Side-chain changes in a nanobody designed against the toxin RelE

A surface that mixes hydrocarbon with charged and polar groups poses a double problem: a binder must cover the nonpolar patches while compensating any polar group it deprives of water. The site considered here, on the gammaproteobacterial addiction module toxin RelE, was such a surface. All structures and outcomes below were computed, and none was measured.

Target sequence: MSHAIEFIETPTFTRQIQAIATDDELKELQRTLIAQPDKGDLIQGTGGLRKIRMALGNQGKSGGARVIYFLATAERIYLILAYPKSVKDSLTPAEKAALKTLTHQLKGEVSK

Starting nanobody sequence: QVQLVESGGGLVQAGASLRLSCAASGSLKGLLILGMGWYRQAPGKQRELVAAIASLTDKTNYADSVKGRFTISRDRAKNMVYLQMNSLKPEDTAVYYCNFRYFEGITLKESWGQGTQVTVSS

This is the structural model for those sequences.
């Protein structure tokens, strides 16, 4: 039996993803992450957050969407933020540092 | 944008208790709130963290000087954050500020209240 991954959405991710993607597009991202949980690039300075590009249909914003996530364990992924790539190219050092405090909290939760 | 209003300060004797409240208002929908906290600033000193509560996990942390005496808590439904202050000491005298850190969209933001005075007489 394939091992399931628990996807935990922040309330912010839930609102963001509903504004930019279909349920089928989100499910396809989830299938991608189930097959390869570490596929997204590590974001330096965030304590382990990753970014992955999410394909959008022809009606989506140019260049697809960026999803920020945390691979907490082999079986648990936190979906943190989702936004069109056209809105923001990269996180600032201050934003990365703030998100690092979040990942520290999540690491503490999963390590016990 | 998040607006914060503190209340509950006052003048008390050493050993007394106070409960500070912080009411958050404004558009909170779609915000990634990272954490909420209480800071204090005494005359001639820098503002220092007193207590913080993580938004996603409710994990708390405290300055060493207040551990065991102060408790931070929150009410998610009312968007309230509280600081219960027991066994107050004159060195706790300060203006106490509520602080929220959050993402609005993908922009990091920080909101502060105007502060509430706590004065502890000997």
């Amino acid at each position: 039996m394939s091992h399931a991954i628990e996807f935990i959405e922040t309330p912010t991710f839930t609102r963001q993803i509903q504004a930019i993607a279909t349920d089928d597009e989100l499910k396809e991202l989830q299938r991608t992450l189930i097959a390869q949980p570490d596929k997204g690039d590590l974001i330096q300075g965030t304590g382990g957050l990753r970014k992955i590009r999410m394909a959008l249909g022809n009606q989506g914003k140019s260049g697809g969407a960026r999803v920020i996530y945390f691979l907490a364990t082999a079986e648990r992924i936190y979906l943190i933020l989702a936004y069109p790539k056209s809105v923001k190219d990269s996180l600032t050092p201050a934003e990365k540092a703030a998100l690092k405090t979040l990942t520290h909290q999540l690491k503490g939760e999963v390590s016990k | 944008q998040v607006q914060l209003v503190e209340s509950g300060g006052g003048l008390v004797q050493a050993g007394a208790s106070l409960r500070l409240s912080c009411a958050a208002s404004g558009s909170l929908k779609g915000l990634l709130i990272l954490g909420m906290g209480w800071y204090r600033q005494a005359p001639g000193k820098q503002r220092e963290l007193v207590a913080a509560i993580a938004s996603l996990t409710d994990k708390t942390n405290y300055a060493d000087s207040v551990k065991g005496r102060f408790t931070i808590s929150r009410d998610r439904a009312k968007n309230m954050v509280y600081l219960q202050m027991n066994s107050l000491k004159p060195e706790d005298t300060a203006v106490y500020y509520c602080n929220f850190r959050y993402f609005e969209g993908i922009t990091l933001k920080e909101s502060w209240g105007q502060g509430t005075q706590v004065t502890v007489s000997s």

Residues are numbered sequentially along each chain. Each variant was made from, and compared with, the best design so far, called the reference. The first reference was the starting nanobody, which could not be placed reliably on the target.

Given L31Q in the binder's CDR1 loop and S55F in CDR2, binding was expected to diminish, and neither mutation was kept. The variant also lacked a dependable pose, so no contacts could explain the difference.

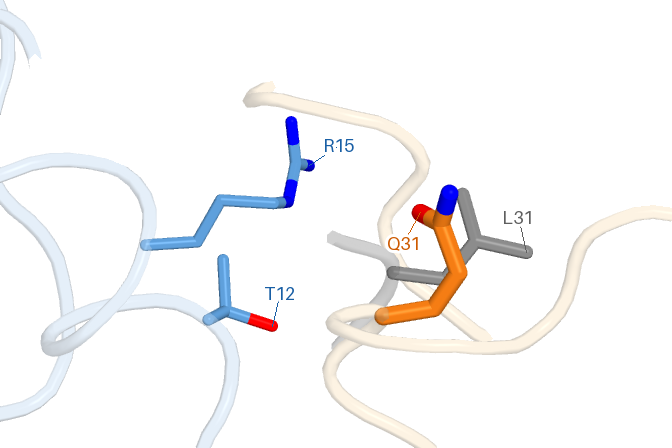
Binder mutation L31Q is shown beside target T12 and R15, with the old side chain gray, the new one orange and target residues blue. The close-ups each come from a single predicted structure, whose polar contacts are dashed; only those that persist from model to model count as bonds in the text.

The binder was altered by L34I in CDR1, and its predicted grip tightened. A defined pose emerged, with I34 resting against target L102. Isoleucine is as nonpolar as leucine but branches nearer the backbone, which may have suited the target helix or steadied the loop. This variant became the reference.

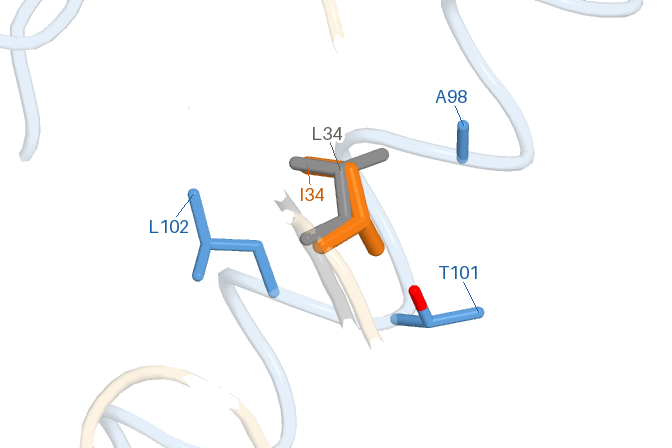
Binder mutation L34I is shown with target A98, T101 and L102.

Predicted affinity after L31N and T57N stood above that of the reference, and both were carried forward. Binder position 31 kept its backbone hydrogen bond to target T12. In CDR2, T57 had touched target E109, whereas N57 reached target Q105 as well, and binder L56 also gained contact with Q105. Fuller coverage of this glutamine plausibly helped, although the mutations were not tested separately.

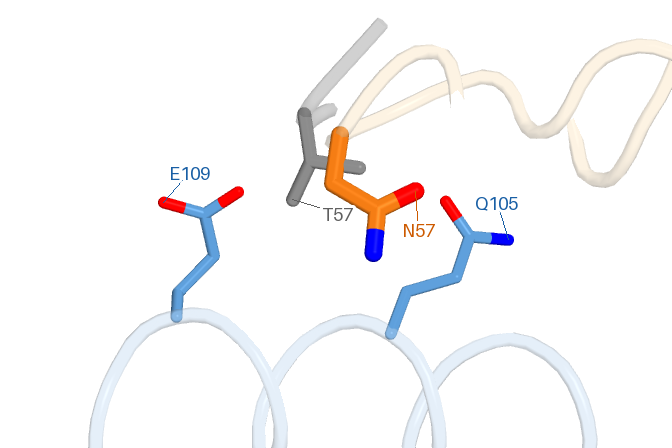
Binder mutation T57N is shown with target Q105 and E109.

With L32S, F103I, T107L and L108A, binding was expected to fall sharply, and the set was discarded. No reliable pose remained. Binder L32 had lain against target T10, T12, L81 and L102, while binder F103 and L108 together had covered target A94, E95, A98 and L99. Binder T107 had only grazed the target. Shrinking the three large nonpolar side chains probably removed much of the buried surface.

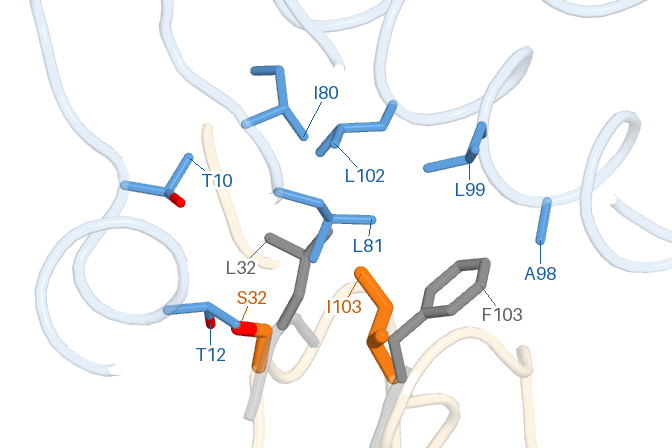
Binder mutations L32S and F103I are overlaid on the reference pose, with target T12, L81, L99 and L102.

Introducing L32I and N57S greatly loosened the modelled grip, so the reference stood. The pose became uncertain, leaving no clear counterpart to the contacts of binder L32 around target L81 and L102, or of binder N57 with target Q105 and E109. Position 32 may have needed leucine's particular shape, but serine's shorter reach at 57 could also have been responsible.

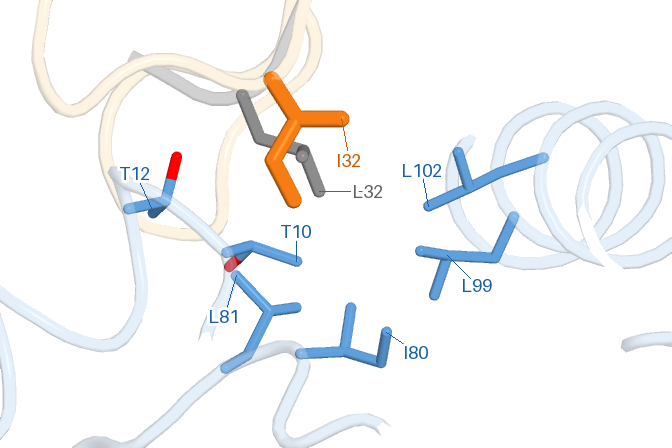
Binder mutation L32I is shown with target T10, T12, L81 and L102.

Computed affinity after N31H, I34T, F103S and I106R lay far below that of the reference, and all were dropped. The variant could not be positioned with confidence. Binder I34 and F103 had covered the target helix around A98, and binder I106 had met target L81, Y83, K88 and L91. Polar replacements presumably suited these largely nonpolar patches poorly, and arginine may have been repelled by target K88.

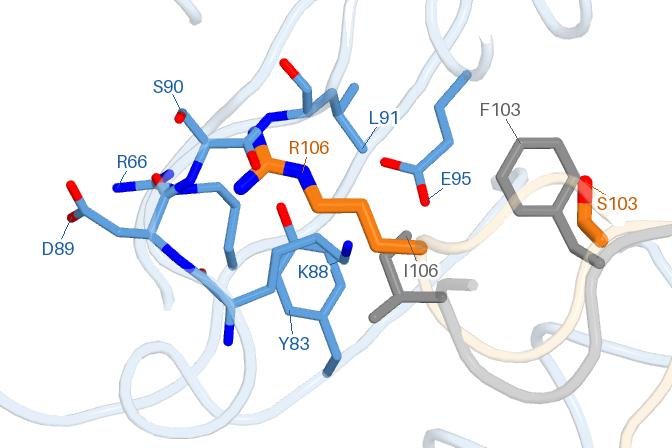
Binder mutations I106R and F103S are overlaid on the reference pose, with target Y83, K88, L91 and E95.

Given K29D and G35N, binding was expected to improve, and the variant became the reference. Binder K29 had only brushed target R15, whereas D29 formed a backbone hydrogen bond with it. Removing a positive charge near arginine was probably favorable too. Binder N35, like the glycine before it, made no persistent contact, although neighboring I34 now reached target T101.

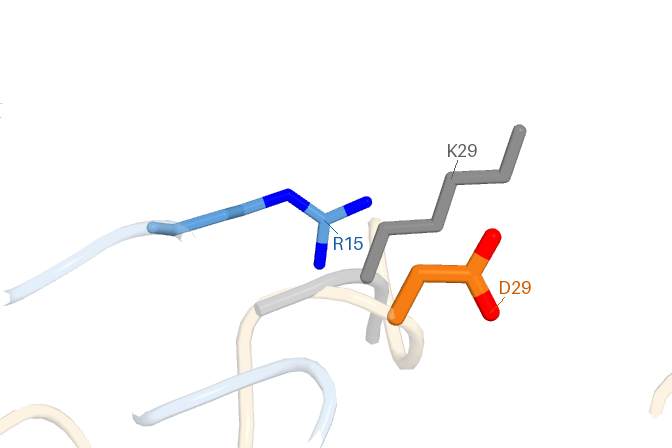
Binder mutation K29D is shown with target R15.

The mutations S55G and G105L tightened the predicted grip and were retained. Binder position 55 kept its backbone hydrogen bond to target Q105 without needing a side chain. In CDR3, G105 had skimmed target Q16 and L81, whereas L105 settled against target V87. Binder F103 also gained target L102. The added nonpolar contact may explain the gain, though neither mutation was tested alone.

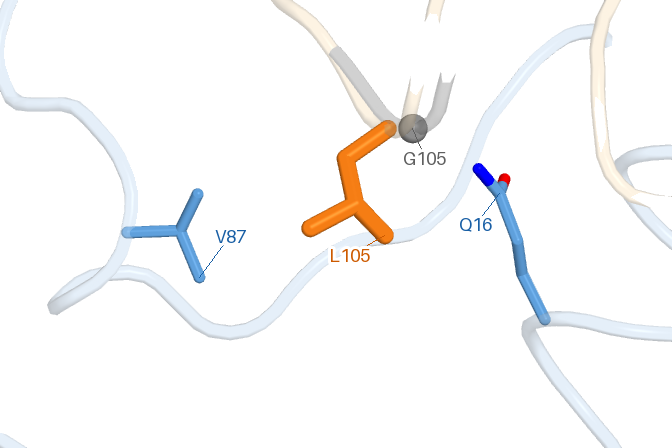
Binder mutation G105L is shown with target Q16 and V87.

Modelled affinity after G30P and I34T fell far below that of the reference, and neither was adopted. The pose was no longer well defined. Binder G30 had grazed target T12 and R15, while binder I34 had lain against target T101 and L102. Proline may have distorted the loop, and threonine may have been too small and polar for its patch.

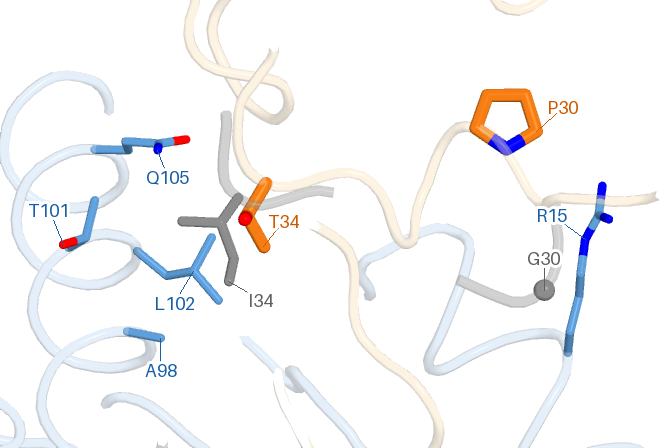
Binder mutations I34T and G30P are overlaid on the reference pose, with target R15, T101, L102 and Q105.

With L56I and L108Q, binding was expected to weaken greatly, and the pair was discarded. Binder I56 preserved the leucine's contacts with target L102, Q105 and L106. Binder Q108 still touched target A98, but lost target A94 and the backbone hydrogen bond to target E95. The contacts thus pointed to position 108, without excluding a cost at 56.

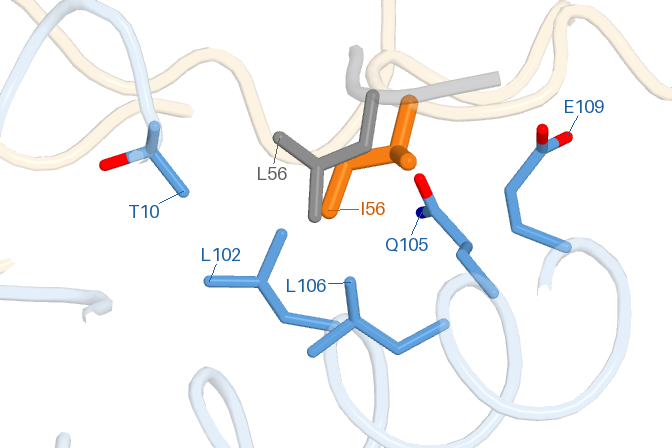
Binder mutation L56I is shown with target L102, Q105 and L106.

The binder was altered by F103Y and I106V, and its predicted grip loosened sharply, so the reference stood. Binder Y103 gained a hydrogen bond to the backbone of target E95 but lost target L102, and the shorter V106 no longer reached target L91. Accommodating the tyrosine hydroxyl may have displaced the ring at a cost the new bond could not repay.

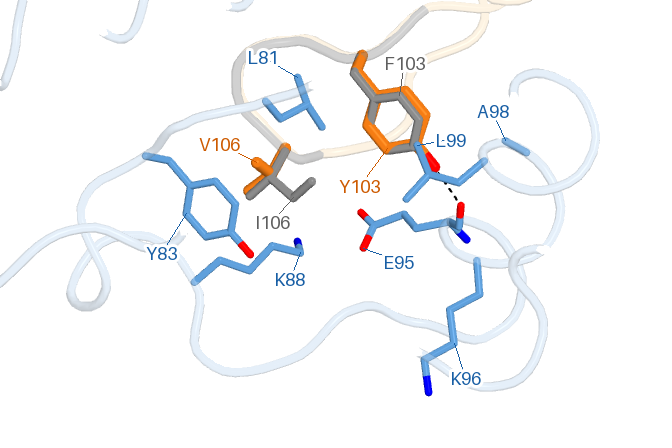
Binder mutations I106V and F103Y are shown with target Y83, K88, E95 and L99.

Computed affinity after N57Y and I106L stood below that of the reference, and both were dropped. Binder L106 kept the isoleucine's contacts and added a backbone hydrogen bond to target K88. Binder Y57 touched target L106 and E109 but gave up the asparagine's hydrogen bond to the backbone of target Q105. Binder G55 and L56 also lost interactions with that glutamine, suggesting that the bulky ring disturbed CDR2.

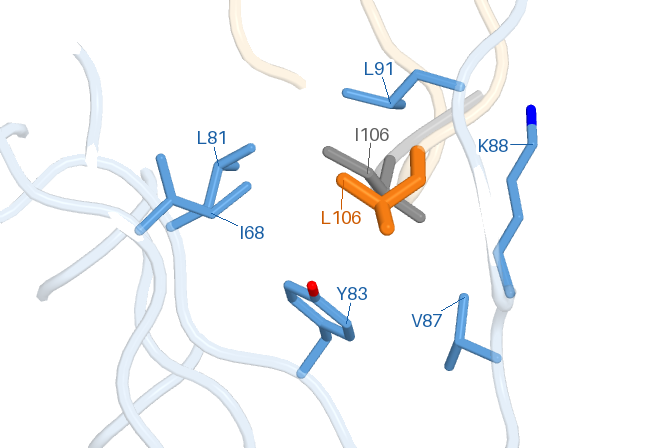
Binder mutation I106L is shown with target Y83, K88 and L91.

Given L28I, G30S, N31V and I106V, binding was expected to improve, and all four were carried forward. Binder position 28 still made no lasting contact, 30 still skimmed target T12 and R15, and 31 kept its backbone hydrogen bond to T12. Binder V106 again lost target L91. These contacts did not explain the gain, but tolerance of valine here suggested that F103Y had driven the earlier loss.

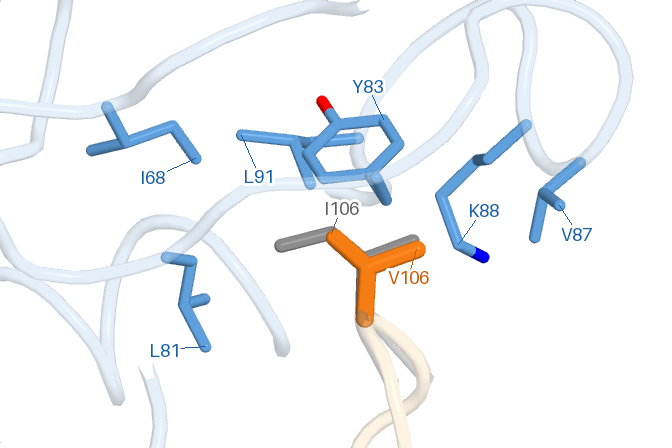
Binder mutation I106V is shown with target Y83, K88 and L91.

The mutation R101Q left the modelled grip about as it was and was not adopted. Both arginine and glutamine only brushed target A98, so charge at this peripheral binder position apparently mattered little.

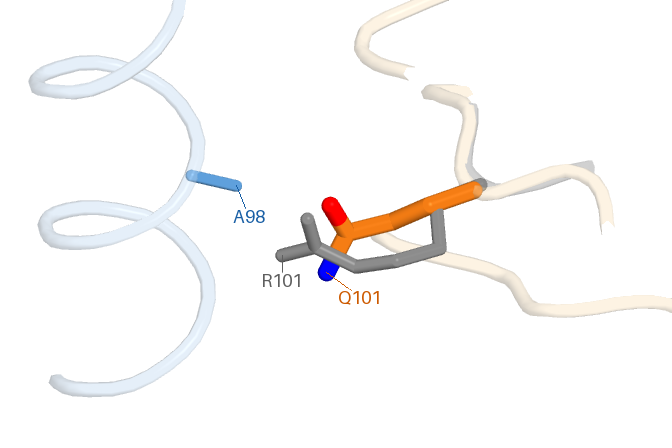
Binder mutation R101Q is shown with target A98.

Predicted affinity after D29I and R101K stood roughly level with that of the reference, which was retained. Binder I29 kept the backbone hydrogen bond to target R15, suggesting that a negative charge was unnecessary there. Binder K101 made no persistent contact, and binder I34 lost target A98, without evident net cost.

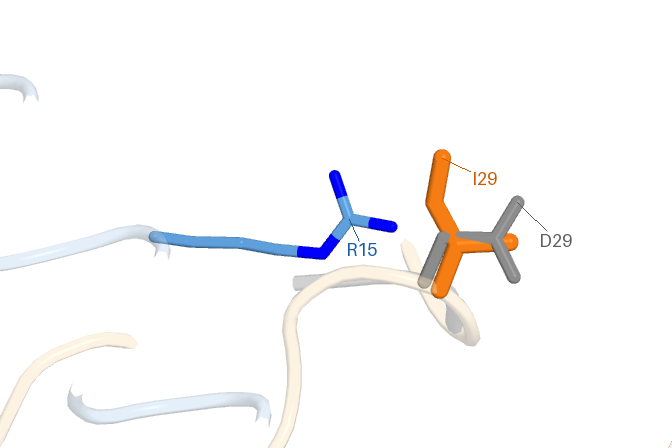
Binder mutation D29I is shown with target R15.

With I34F and N35S, binding was expected to fall steeply, and neither was kept. No dependable pose was found. Binder I34 had fitted against target A98, T101 and L102, whereas binder N35 had merely grazed T101. The phenyl ring was plausibly too large for that space, although the serine may have contributed.

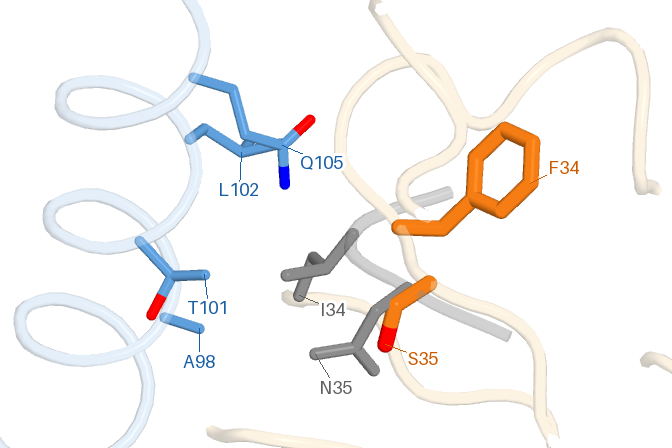
Binder mutations I34F and N35S are overlaid on the reference pose, with target A98, T101, L102 and Q105.

Introducing F103L and L105Y loosened the computed grip, so the reference stood. Binder F103 had spanned target E95, A98, L99 and L102, of which leucine reached only L99. Binder Y105 still met target Y83 and V87 but lost a backbone hydrogen bond to target Q16. These losses probably outweighed the renewed contact of binder V106 with target L91.

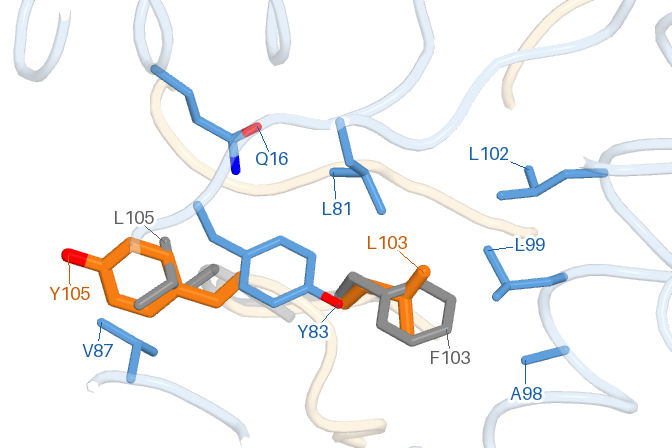
Binder mutations L105Y and F103L are shown with target Q16, Y83, V87, L99 and L102.

The best design overall was the variant that added L28I, G30S, N31V and I106V, having inherited K29D, L34I, G35N, S55G, T57N and G105L. It had a confidently modelled interface and was predicted to bind far better than the starting nanobody.

Final nanobody sequence: QVQLVESGGGLVQAGASLRLSCAASGSIDSVLIINMGWYRQAPGKQRELVAAIAGLNDKTNYADSVKGRFTISRDRAKNMVYLQMNSLKPEDTAVYYCNFRYFELVTLKESWGQGTQVTVSS

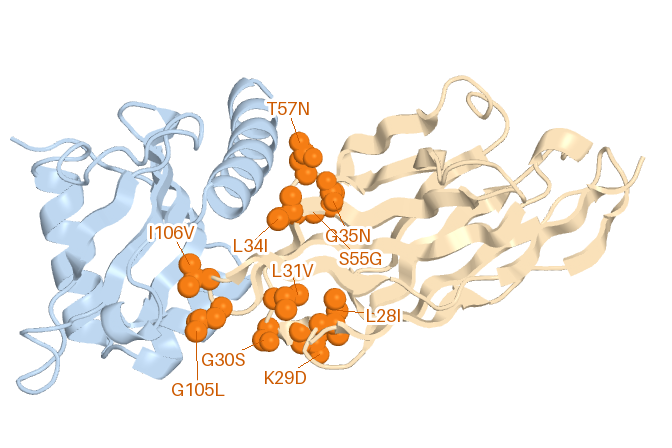
The final complex is shown with the target pale blue, the binder pale orange and side chains that differ from the start as orange spheres.

Taken together, the predictions favored closely fitted nonpolar side chains along the target helix from A94 to L106: leucine at binder positions 32, 56 and 108, isoleucine at 34 and phenylalanine at 103. Beside the helix, they favored leucine at binder position 105 and valine or isoleucine at 106, covering target Y83, V87 and K88. Target Q105 was best served by a small residue at binder position 55 and asparagine at 57. Binder positions 29 and 31 bonded to target R15 and T12 through the backbone and accepted varied side chains.

The predictions argued against polar or smaller replacements at binder positions 32, 34, 103 and 108, aromatic rings at 34 and 57, proline at 30, and positive charge facing target R15 or K88. Most of these preferences were inferred from mutations made together, and so remained tentative for any single position.